User: The target is the leucine-, isoleucine-, valine-, threonine-, and alanine-binding protein from Thiomonas sp. FB-6.

Target sequence: MVDREYTDDKATDFSAILTRIRADRPQVVFYGGMYSQAGPMVRQMRQIGMTARLMGGDGICAPIMAKVAGDAVNGTICAQGGAPLSELPKGKAWKARYDAEFGAGAFQLYSPNAYDAAMVLAHAMMKAGSSDPKVYLRDIRTIGYDGVTNSDIHFTATGELADPSITLSKFEHGVKVPIAVERVK

Starting minibinder: SRPRIDNIVVILQIGGRIRIVRARSSPDDDLVEALRELQRRLARAFRDSSEGDFYARSLLVYLLVALAVEFGLDLEEIDVDDDDFRFRLRPRS

Predicted starting complex, target first:
Amino acid sequence: MVDREYTDDKATDFSAILTRIRADRPQVVFYGGMYSQAGPMVRQMRQIGMTARLMGGDGICAPIMAKVAGDAVNGTICAQGGAPLSELPKGKAWKARYDAEFGAGAFQLYSPNAYDAAMVLAHAMMKAGSSDPKVYLRDIRTIGYDGVTNSDIHFTATGELADPSITLSKFEHGVKVPIAVERVK
Amino acid sequence: SRPRIDNIVVILQIGGRIRIVRARSSPDDDLVEALRELQRRLARAFRDSSEGDFYARSLLVYLLVALAVEFGLDLEEIDVDDDDFRFRLRPRS
């Protein structure tokens, strides 16, 4: 049972759509888009008396979501890829080396992911004896690499990252707080 | 005695349009089967988009993890591949 509603991607008035959804009394509304729509959406949900939990992915999993949504953000749950560096076996040591080498101000959220990506490529090239992607790609497909972000970086038959981690956060008192890290096989 | 979740609404933005996908379980269905049907409906909704099945699978994994954590379930054996989406939900003791 798929209902379809059409609007442009810049719309921030969801009252008609939400009024229809409210009649179904859902426990969960999951929004697959960005905070710029999710903020107004969750405010309007509360304005019309919907108590459903708002959930979303990477696009709403940022501190700015709290600013856009105001008090309506509280209780919102969002998921994003990866695990916090502080909870990874090599995370503290890697961060310390990174900061010693480049200064703490150079660190960015995905710096450890970029490091691991480069190390996976380098490892595959070394194993293949070649820097030609046509040659070393097969070694990437069979790699198992003990990195910073993941102790067993490997890929599925379709080339996707296998067994990724997902961090779940909840907004409480206007602050995004990590509440779980789950590994997905 | 675990919480009953029997109505989930997914709101998507595909190609400048908003799509609404509902997952409802009947009193006799379990949540697992309702979420598998949701996966099939999401895959159909994305079939004609440039974002394809990758986006649908990612959203479903995010939703599943969020539900498990929020409603006090153990989520085990999440395995998402081509046309199969396997997972287990168990009440926390």
């Amino acid at each position: 049972m798929v209902d379809r509603e059409y609007t442009d991607d810049k719309a921030t008035d969801f009252s008609a759509i939400l009024t229809r959804i409210r009649a179904d009394r859902p426990q969960v509304v999951f929004y697959g888009g960005m905070y710029s729509q999710a903020g107004p959406m969750v405010r309007q949900m509360r304005q019309i008396g919907m108590t459903a939990r708002l959930m979303g992915g990477d696009g709403i999993c940022a501190p700015i979501m709290a600013k856009v949504a105001g008090d309506a953000v509280n209780g919102t749950i969002c998921a994003q890829g990866g695990a916090p560096l502080s909870e990874l076996p090599k995370g503290k040591a890697w961060k310390a080396r990174y900061d010693a080498e480049f200064g703490a101000g150079a660190f960015q959220l995905y710096s450890p992911n970029a490091y691991d990506a480069a190390m996976v490529l380098a490892h595959a090239m070394m194993k293949a004896g070649s820097s030609d992607p046509k040659v070393y790609l097969r070694d990437i497909r069979t790699i198992g690499y003990d990195g910073v972000t993941n102790s067993d970086i490997h890929f599925t038959a379709t080339g996707e990252l296998a067994d990724p981690s997902i961090t779940l956060s909840k907004f409480e008192h206007g602050v995004k707080v990590p509440i779980a890290v789950e590994r997905v096989k | 005695s675990r919480p009953r979740i029997d109505n989930i609404v997914v709101i998507l933005q595909i190609g400048g349009r908003i799509r609404i996908v509902r997952a409802r379980s009947s009193p006799d269905d379990d949540l697992v089967e309702a979420l598998r049907e949701l996966q099939r409906r999401l895959a159909r909704a994305f079939r004609d988009s440039s974002e394809g099945d990758f986006y649908a699978r990612s959203l479903l994994v995010y939703l599943l993890v969020a539900l498990a954590v929020e409603f006090g379930l153990d989520l085990e054996e999440i395995d998402v591949d081509d046309d199969d989406f396997r997972f287990r939900l168990r009440p926390r003791s």

Reply: Every structure and binding outcome here is predicted rather than measured.

User: What does mutating the binder's alanine 45 to isoleucine do?

Reply: Predicted binding is improved, making this the best design so far. Neither side chain, in the first helix, steadily touches the target, so contacts don't explain the gain.

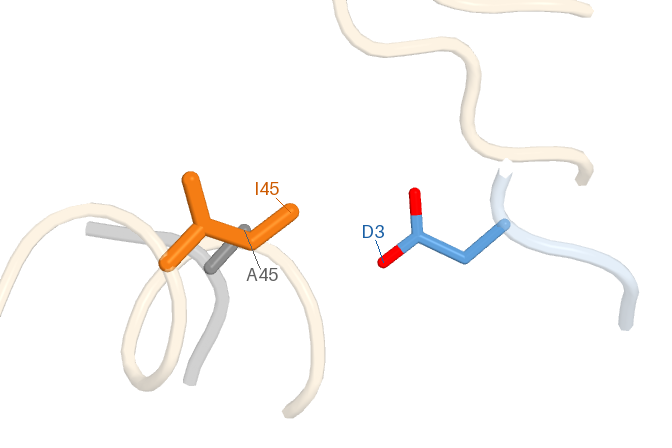
Alanine 45 to isoleucine beside target Asp3, with the old side chain gray, the new orange and target residues blue. In every panel, a dashed line is a polar contact in that particular model; the text counts only contacts that most of the models share.

User: Building on that, what about arginine 24 to glutamine with alanine 66 to valine?

Reply: This candidate scores below the best design so far and is dropped. On the second strand, Gln24 loses arginine's hydrogen bond to the target's Asp24 backbone. In the second helix, Val66 adds target Ile77 to alanine's contacts with Met55 and Leu168. Either mutation could be responsible.

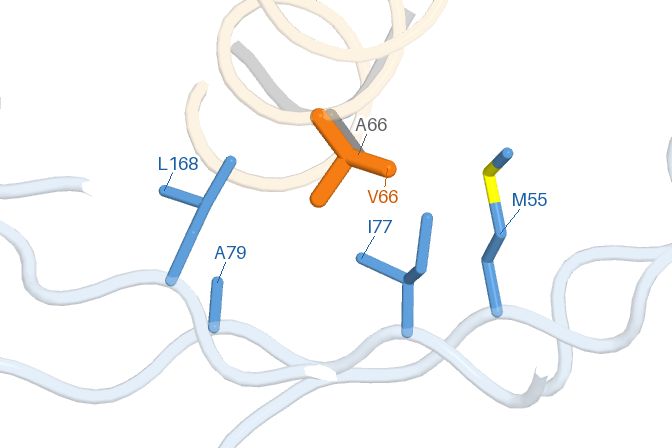
Alanine 66 to valine, with target Met55, Ile77 and Leu168.

User: And arginine 22 to tyrosine with tyrosine 55 to glutamate?

Reply: The calculation disfavors the pair. On the second strand, Tyr22 replaces a salt bridge to target Asp24 with a hydrogen bond, while Glu55 in the second helix loses a faint contact with target Gly32. The missing charge pair may matter, but is not isolated.

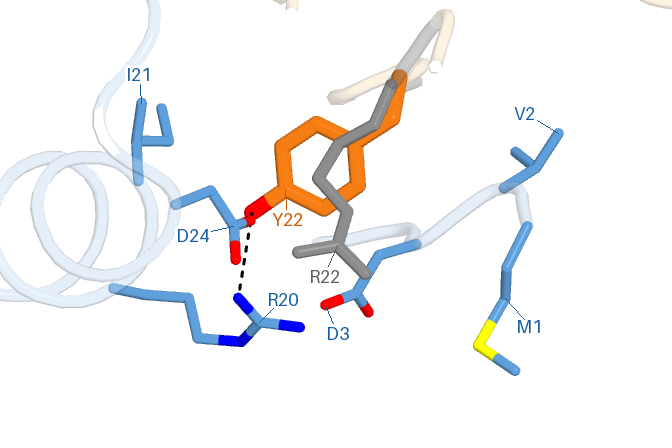
Arginine 22 to tyrosine, with target Asp3, Ile21 and Asp24.

User: How does isoleucine 8 to methionine fare?

Reply: Predicted binding is reduced. Ile8 on the first strand rests against target Val28, whereas methionine only grazes it and Pro26. A branched, strand-favoring side chain probably fits better than a flexible one.

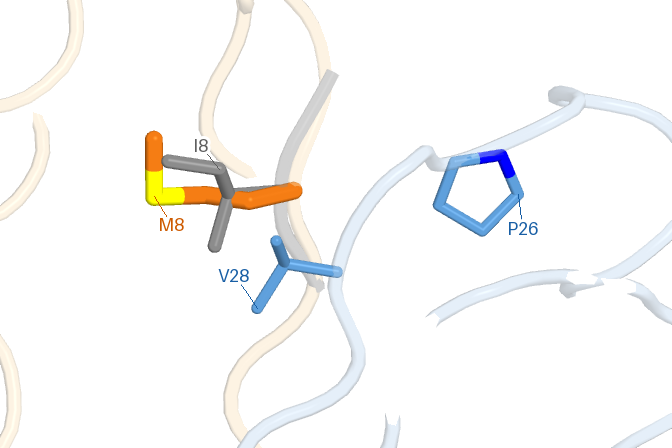
Isoleucine 8 to methionine, with target Pro26 and Val28.

User: What about aspartate 48 to glutamate with tyrosine 62 to lysine?

Reply: They are expected to enhance affinity, and both join Ile45 in the best design so far. Position 48, in the first helix, has no steady target contact either way. In the second helix, Lys62 turns tyrosine's hydrogen bond with target Asp58 into a salt bridge, still touching Ala79, Gln80 and Ile166 but leaving Phe30 and Gly57. Charge pairing is a plausible reason, though the mutations are not separated.

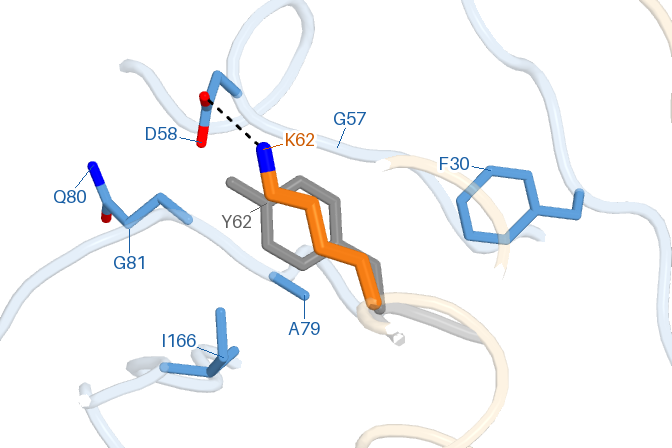
Tyrosine 62 to lysine, with target Asp58, Ala79, Gln80 and Ile166.

User: And leucine 63 to valine?

Reply: It scores below the best design so far. Both side chains reach target Phe30 from the second helix, though the shorter valine may cover the ring less well. Binder Phe71 also loses contact with target Met55.

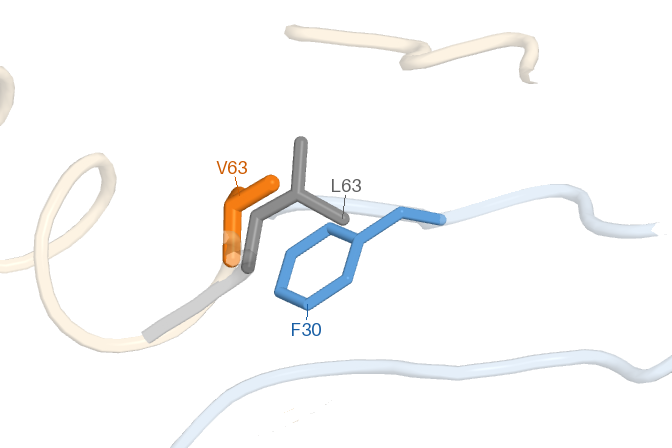
Leucine 63 to valine, with target Phe30.

User: What does isoleucine 20 to lysine do?

Reply: It is expected to reduce affinity. Ile20 on the second strand nestles against target Tyr6, Ile17 and Ile21 and makes a backbone hydrogen bond with Arg4. Lysine keeps only the Ile21 contact, suggesting that a charge suits this hydrophobic patch poorly.

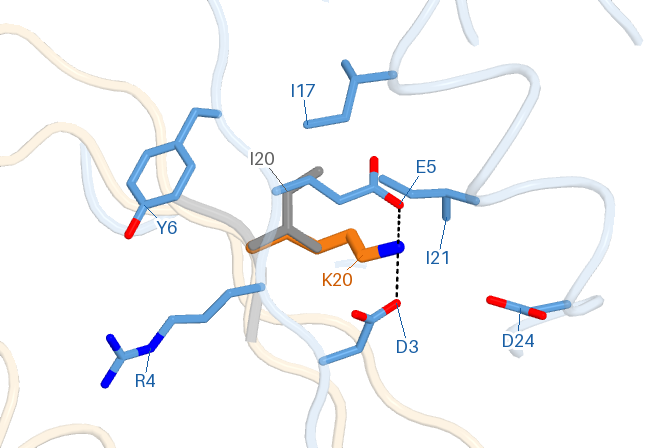
Isoleucine 20 to lysine, with target Arg4, Tyr6, Ile17 and Ile21.

User: How about arginine 24 to tyrosine with alanine 66 to tyrosine?

Reply: Predicted binding is reduced. Binder Tyr24 trades a salt bridge with target Asp24 for a hydrogen bond. Tyr66 presses against target Met55, Ile77 and Leu168, which alanine only brushes, and hydrogen-bonds to Arg53. However, binder Leu67 and Glu70 lose their packing against Met55, so the ring may displace its neighbors.

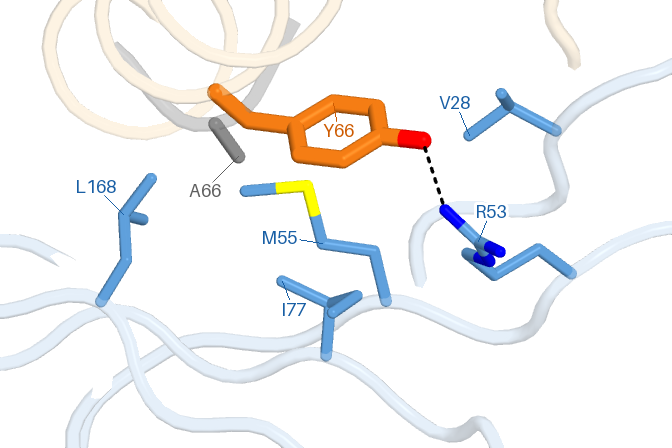
Alanine 66 to tyrosine, with target Arg53, Met55, Ile77 and Leu168.

User: And lysine 62 to aspartate with valine 69 to alanine?

Reply: This candidate scores far below the best design so far. Binder Asp62 puts a negative charge beside target Asp58, replacing the salt bridge with likely repulsion. Further along the helix, Ala69 only skims target Leu168 and Glu182, where valine lies against both and Ala180. Both losses may contribute.

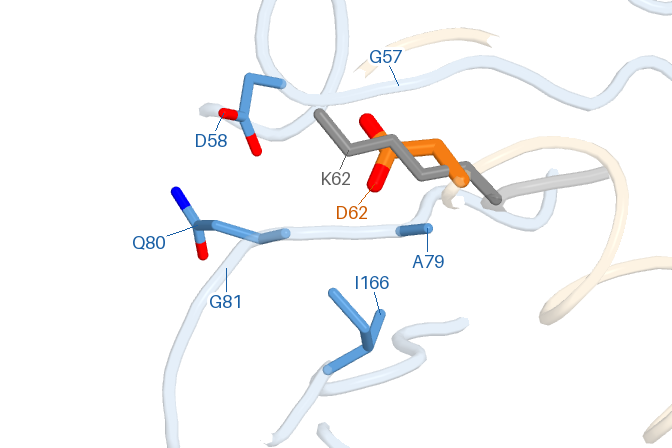
Lysine 62 to aspartate, with target Gly57, Asp58 and Ala79.

User: What happens with asparagine 7 to serine?

Reply: Predicted binding is essentially unchanged, and Asn7 stays. Serine loses a hydrogen bond to the target's Asp24 backbone but keeps the contact with Pro26 and the backbone bonds to Gln27. This first-strand position seems to work mainly through its backbone.

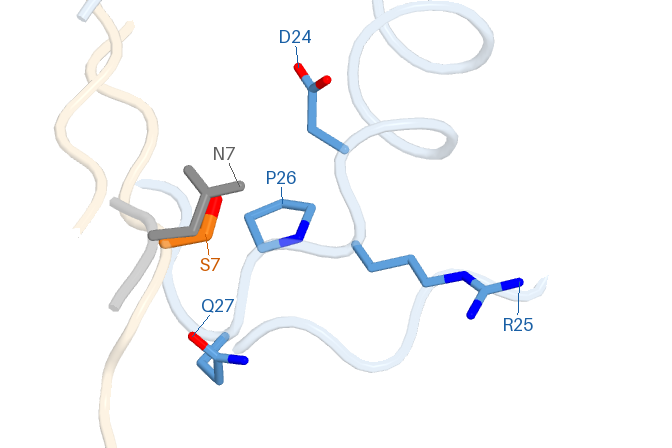
Asparagine 7 to serine, with target Asp24, Pro26 and Gln27.

User: What about alanine 66 to phenylalanine with glutamate 70 to tryptophan?

Reply: The pair is disfavored by the calculation. Phe66 makes fuller contact than alanine, meeting target Val28, Met55, Ile77 and Leu168. One helical turn away, Trp70 gives up glutamate's salt bridges to target Arg53 and Lys170, and the added hydrophobic contact apparently fails to compensate.

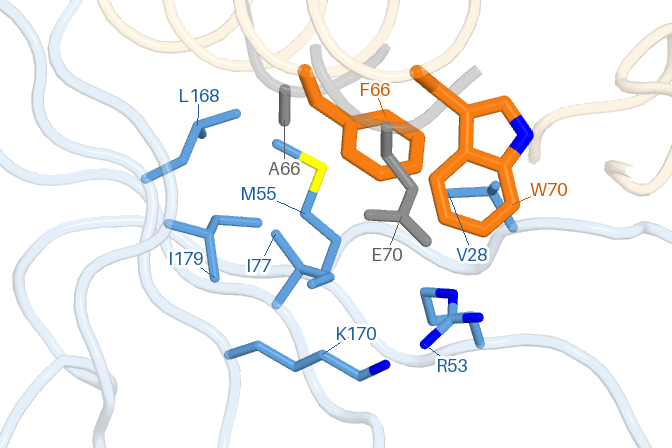
Alanine 66 to phenylalanine and glutamate 70 to tryptophan, with target Arg53, Met55, Leu168 and Lys170.

User: And arginine 41 to phenylalanine with valine 69 to isoleucine?

Reply: Predicted binding is greatly reduced. In the first helix, Phe41 loses arginine's salt bridge to target Asp3 and finds no steady replacement. Ile69 keeps valine's partners, although binder Val65 loses contact with target Leu168. The salt bridge is a suspect, but extra bulk at 69 could also matter.

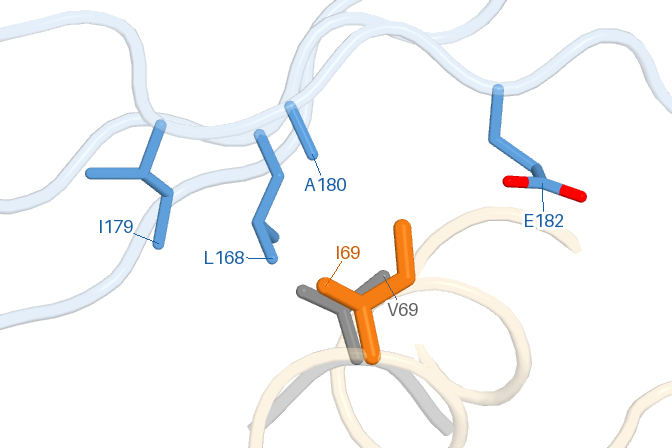
Valine 69 to isoleucine, with target Leu168, Ala180 and Glu182.

User: How do alanine 34 to valine and leucine 38 to alanine fare?

Reply: They are expected to reduce affinity sharply. Neither first-helix position steadily contacts the target, before or after. Altered packing within the binder may be the cause, and elsewhere its Arg24 loses the salt bridge to target Asp24.

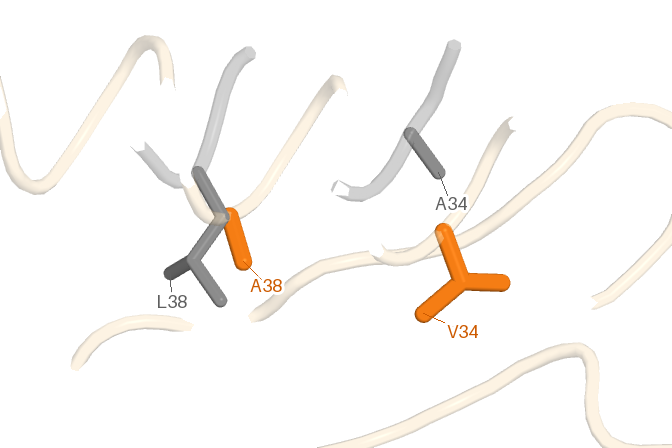
Alanine 34 to valine and leucine 38 to alanine, with the old binder laid onto the new pose and no target residue close enough to draw.

User: What about lysine 62 to alanine with glutamate 70 to arginine?

Reply: The calculation strongly disfavors this candidate. Ala62 cannot pair with target Asp58, and Arg70 replaces salt bridges to target Arg53 and Lys170 with a positive charge near Arg53. Losing charge complementarity at both sites probably explains the drop.

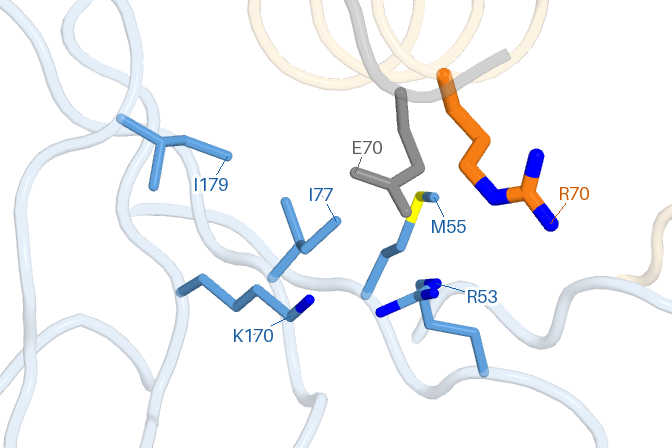
Glutamate 70 to arginine, with target Arg53, Met55 and Lys170.

User: And leucine 59 to histidine?

Reply: It scores below the best design so far. In the second helix, His59 hydrogen-bonds to the target's Gly32 backbone but loses leucine's contact with Phe30. The polar bond seems a poor exchange for hydrophobic packing.

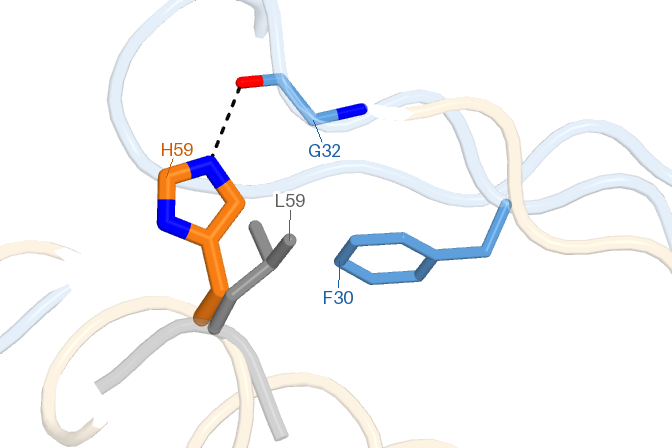
Leucine 59 to histidine, with target Phe30 and Gly32.

User: What does arginine 19 to glycine do?

Reply: Predicted binding is reduced. Arg19 on the second strand lies against target Glu5, which glycine hardly reaches. Glycine's flexibility may also loosen the strand.

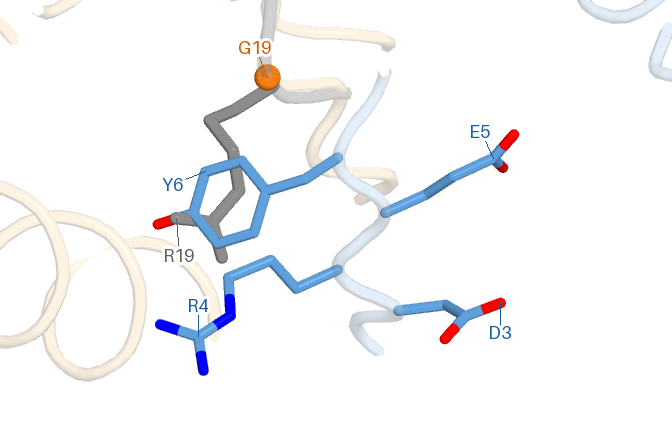
Arginine 19 to glycine, with target Arg4, Glu5 and Tyr6.

User: How about aspartate 6 to leucine with leucine 59 to phenylalanine?

Reply: This candidate scores above the best design so far, and both mutations are kept. In a loop, Leu6 loses aspartate's hydrogen bonds to target Gln27, while the backbone of binder Ile5 gains one. Phe59 keeps leucine's contact with target Phe30 and adds Gly32. A larger nonpolar ring may suit that surface, but neither mutation can be credited alone.

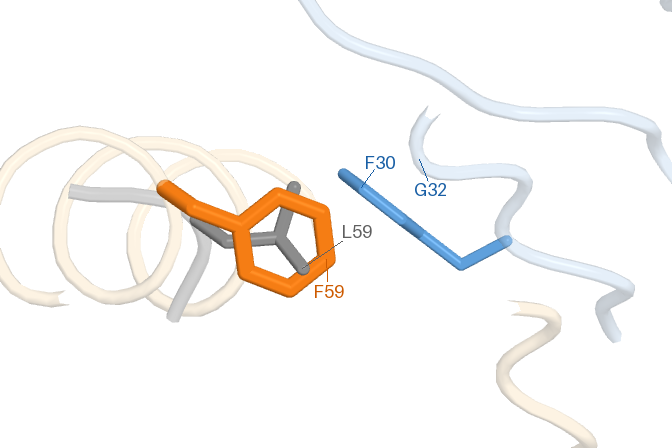
Leucine 59 to phenylalanine, with target Phe30 and Gly32.

User: Which design is best overall, and what does this target want from a binder?

Reply: The best carries aspartate 6 to leucine, alanine 45 to isoleucine, aspartate 48 to glutamate, leucine 59 to phenylalanine and tyrosine 62 to lysine. It scores far above the start, with a confidently predicted interface.

Its sequence: SRPRILNIVVILQIGGRIRIVRARSSPDDDLVEALRELQRRLARIFRESSEGDFYARSFLVKLLVALAVEFGLDLEEIDVDDDDFRFRLRPRS

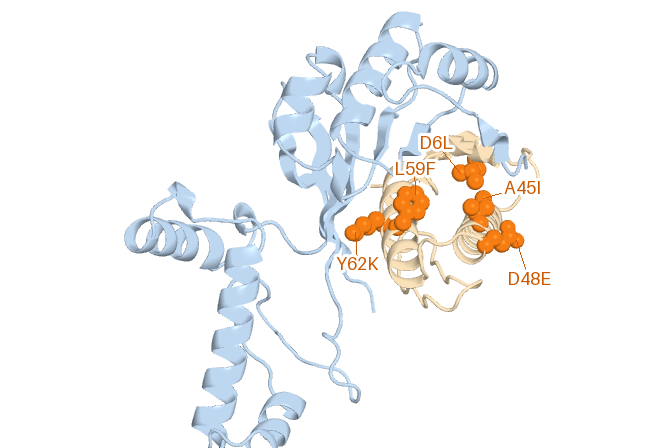
The whole final complex, with the target pale blue, the binder pale orange and side chains that differ from the start as orange spheres.

The predictions favor binder strands that pair with the target's backbone, with branched hydrophobic side chains at 8, 9, 11 and 20 against target Ile17, Ile21, Val28 and Val29. In the second helix, they favor sizable nonpolar residues at 59 and 63 over target Phe30, and the best design keeps alanine at 66 and valine at 69.

They also favor matched charges, though the evidence comes from paired mutations: binder Lys62 with target Asp58, binder Glu70 with target Arg53, binder Arg41 with target Asp3, and binder Arg22 with target Asp24.

The predictions argue against like charges at 62 and 70, lysine at 20, histidine at 59 and glycine at 19. Candidates with more bulk at 66 or changes at 34 and 38 are disfavored too, so added contact does not guarantee a gain, and positions away from the interface deserve care.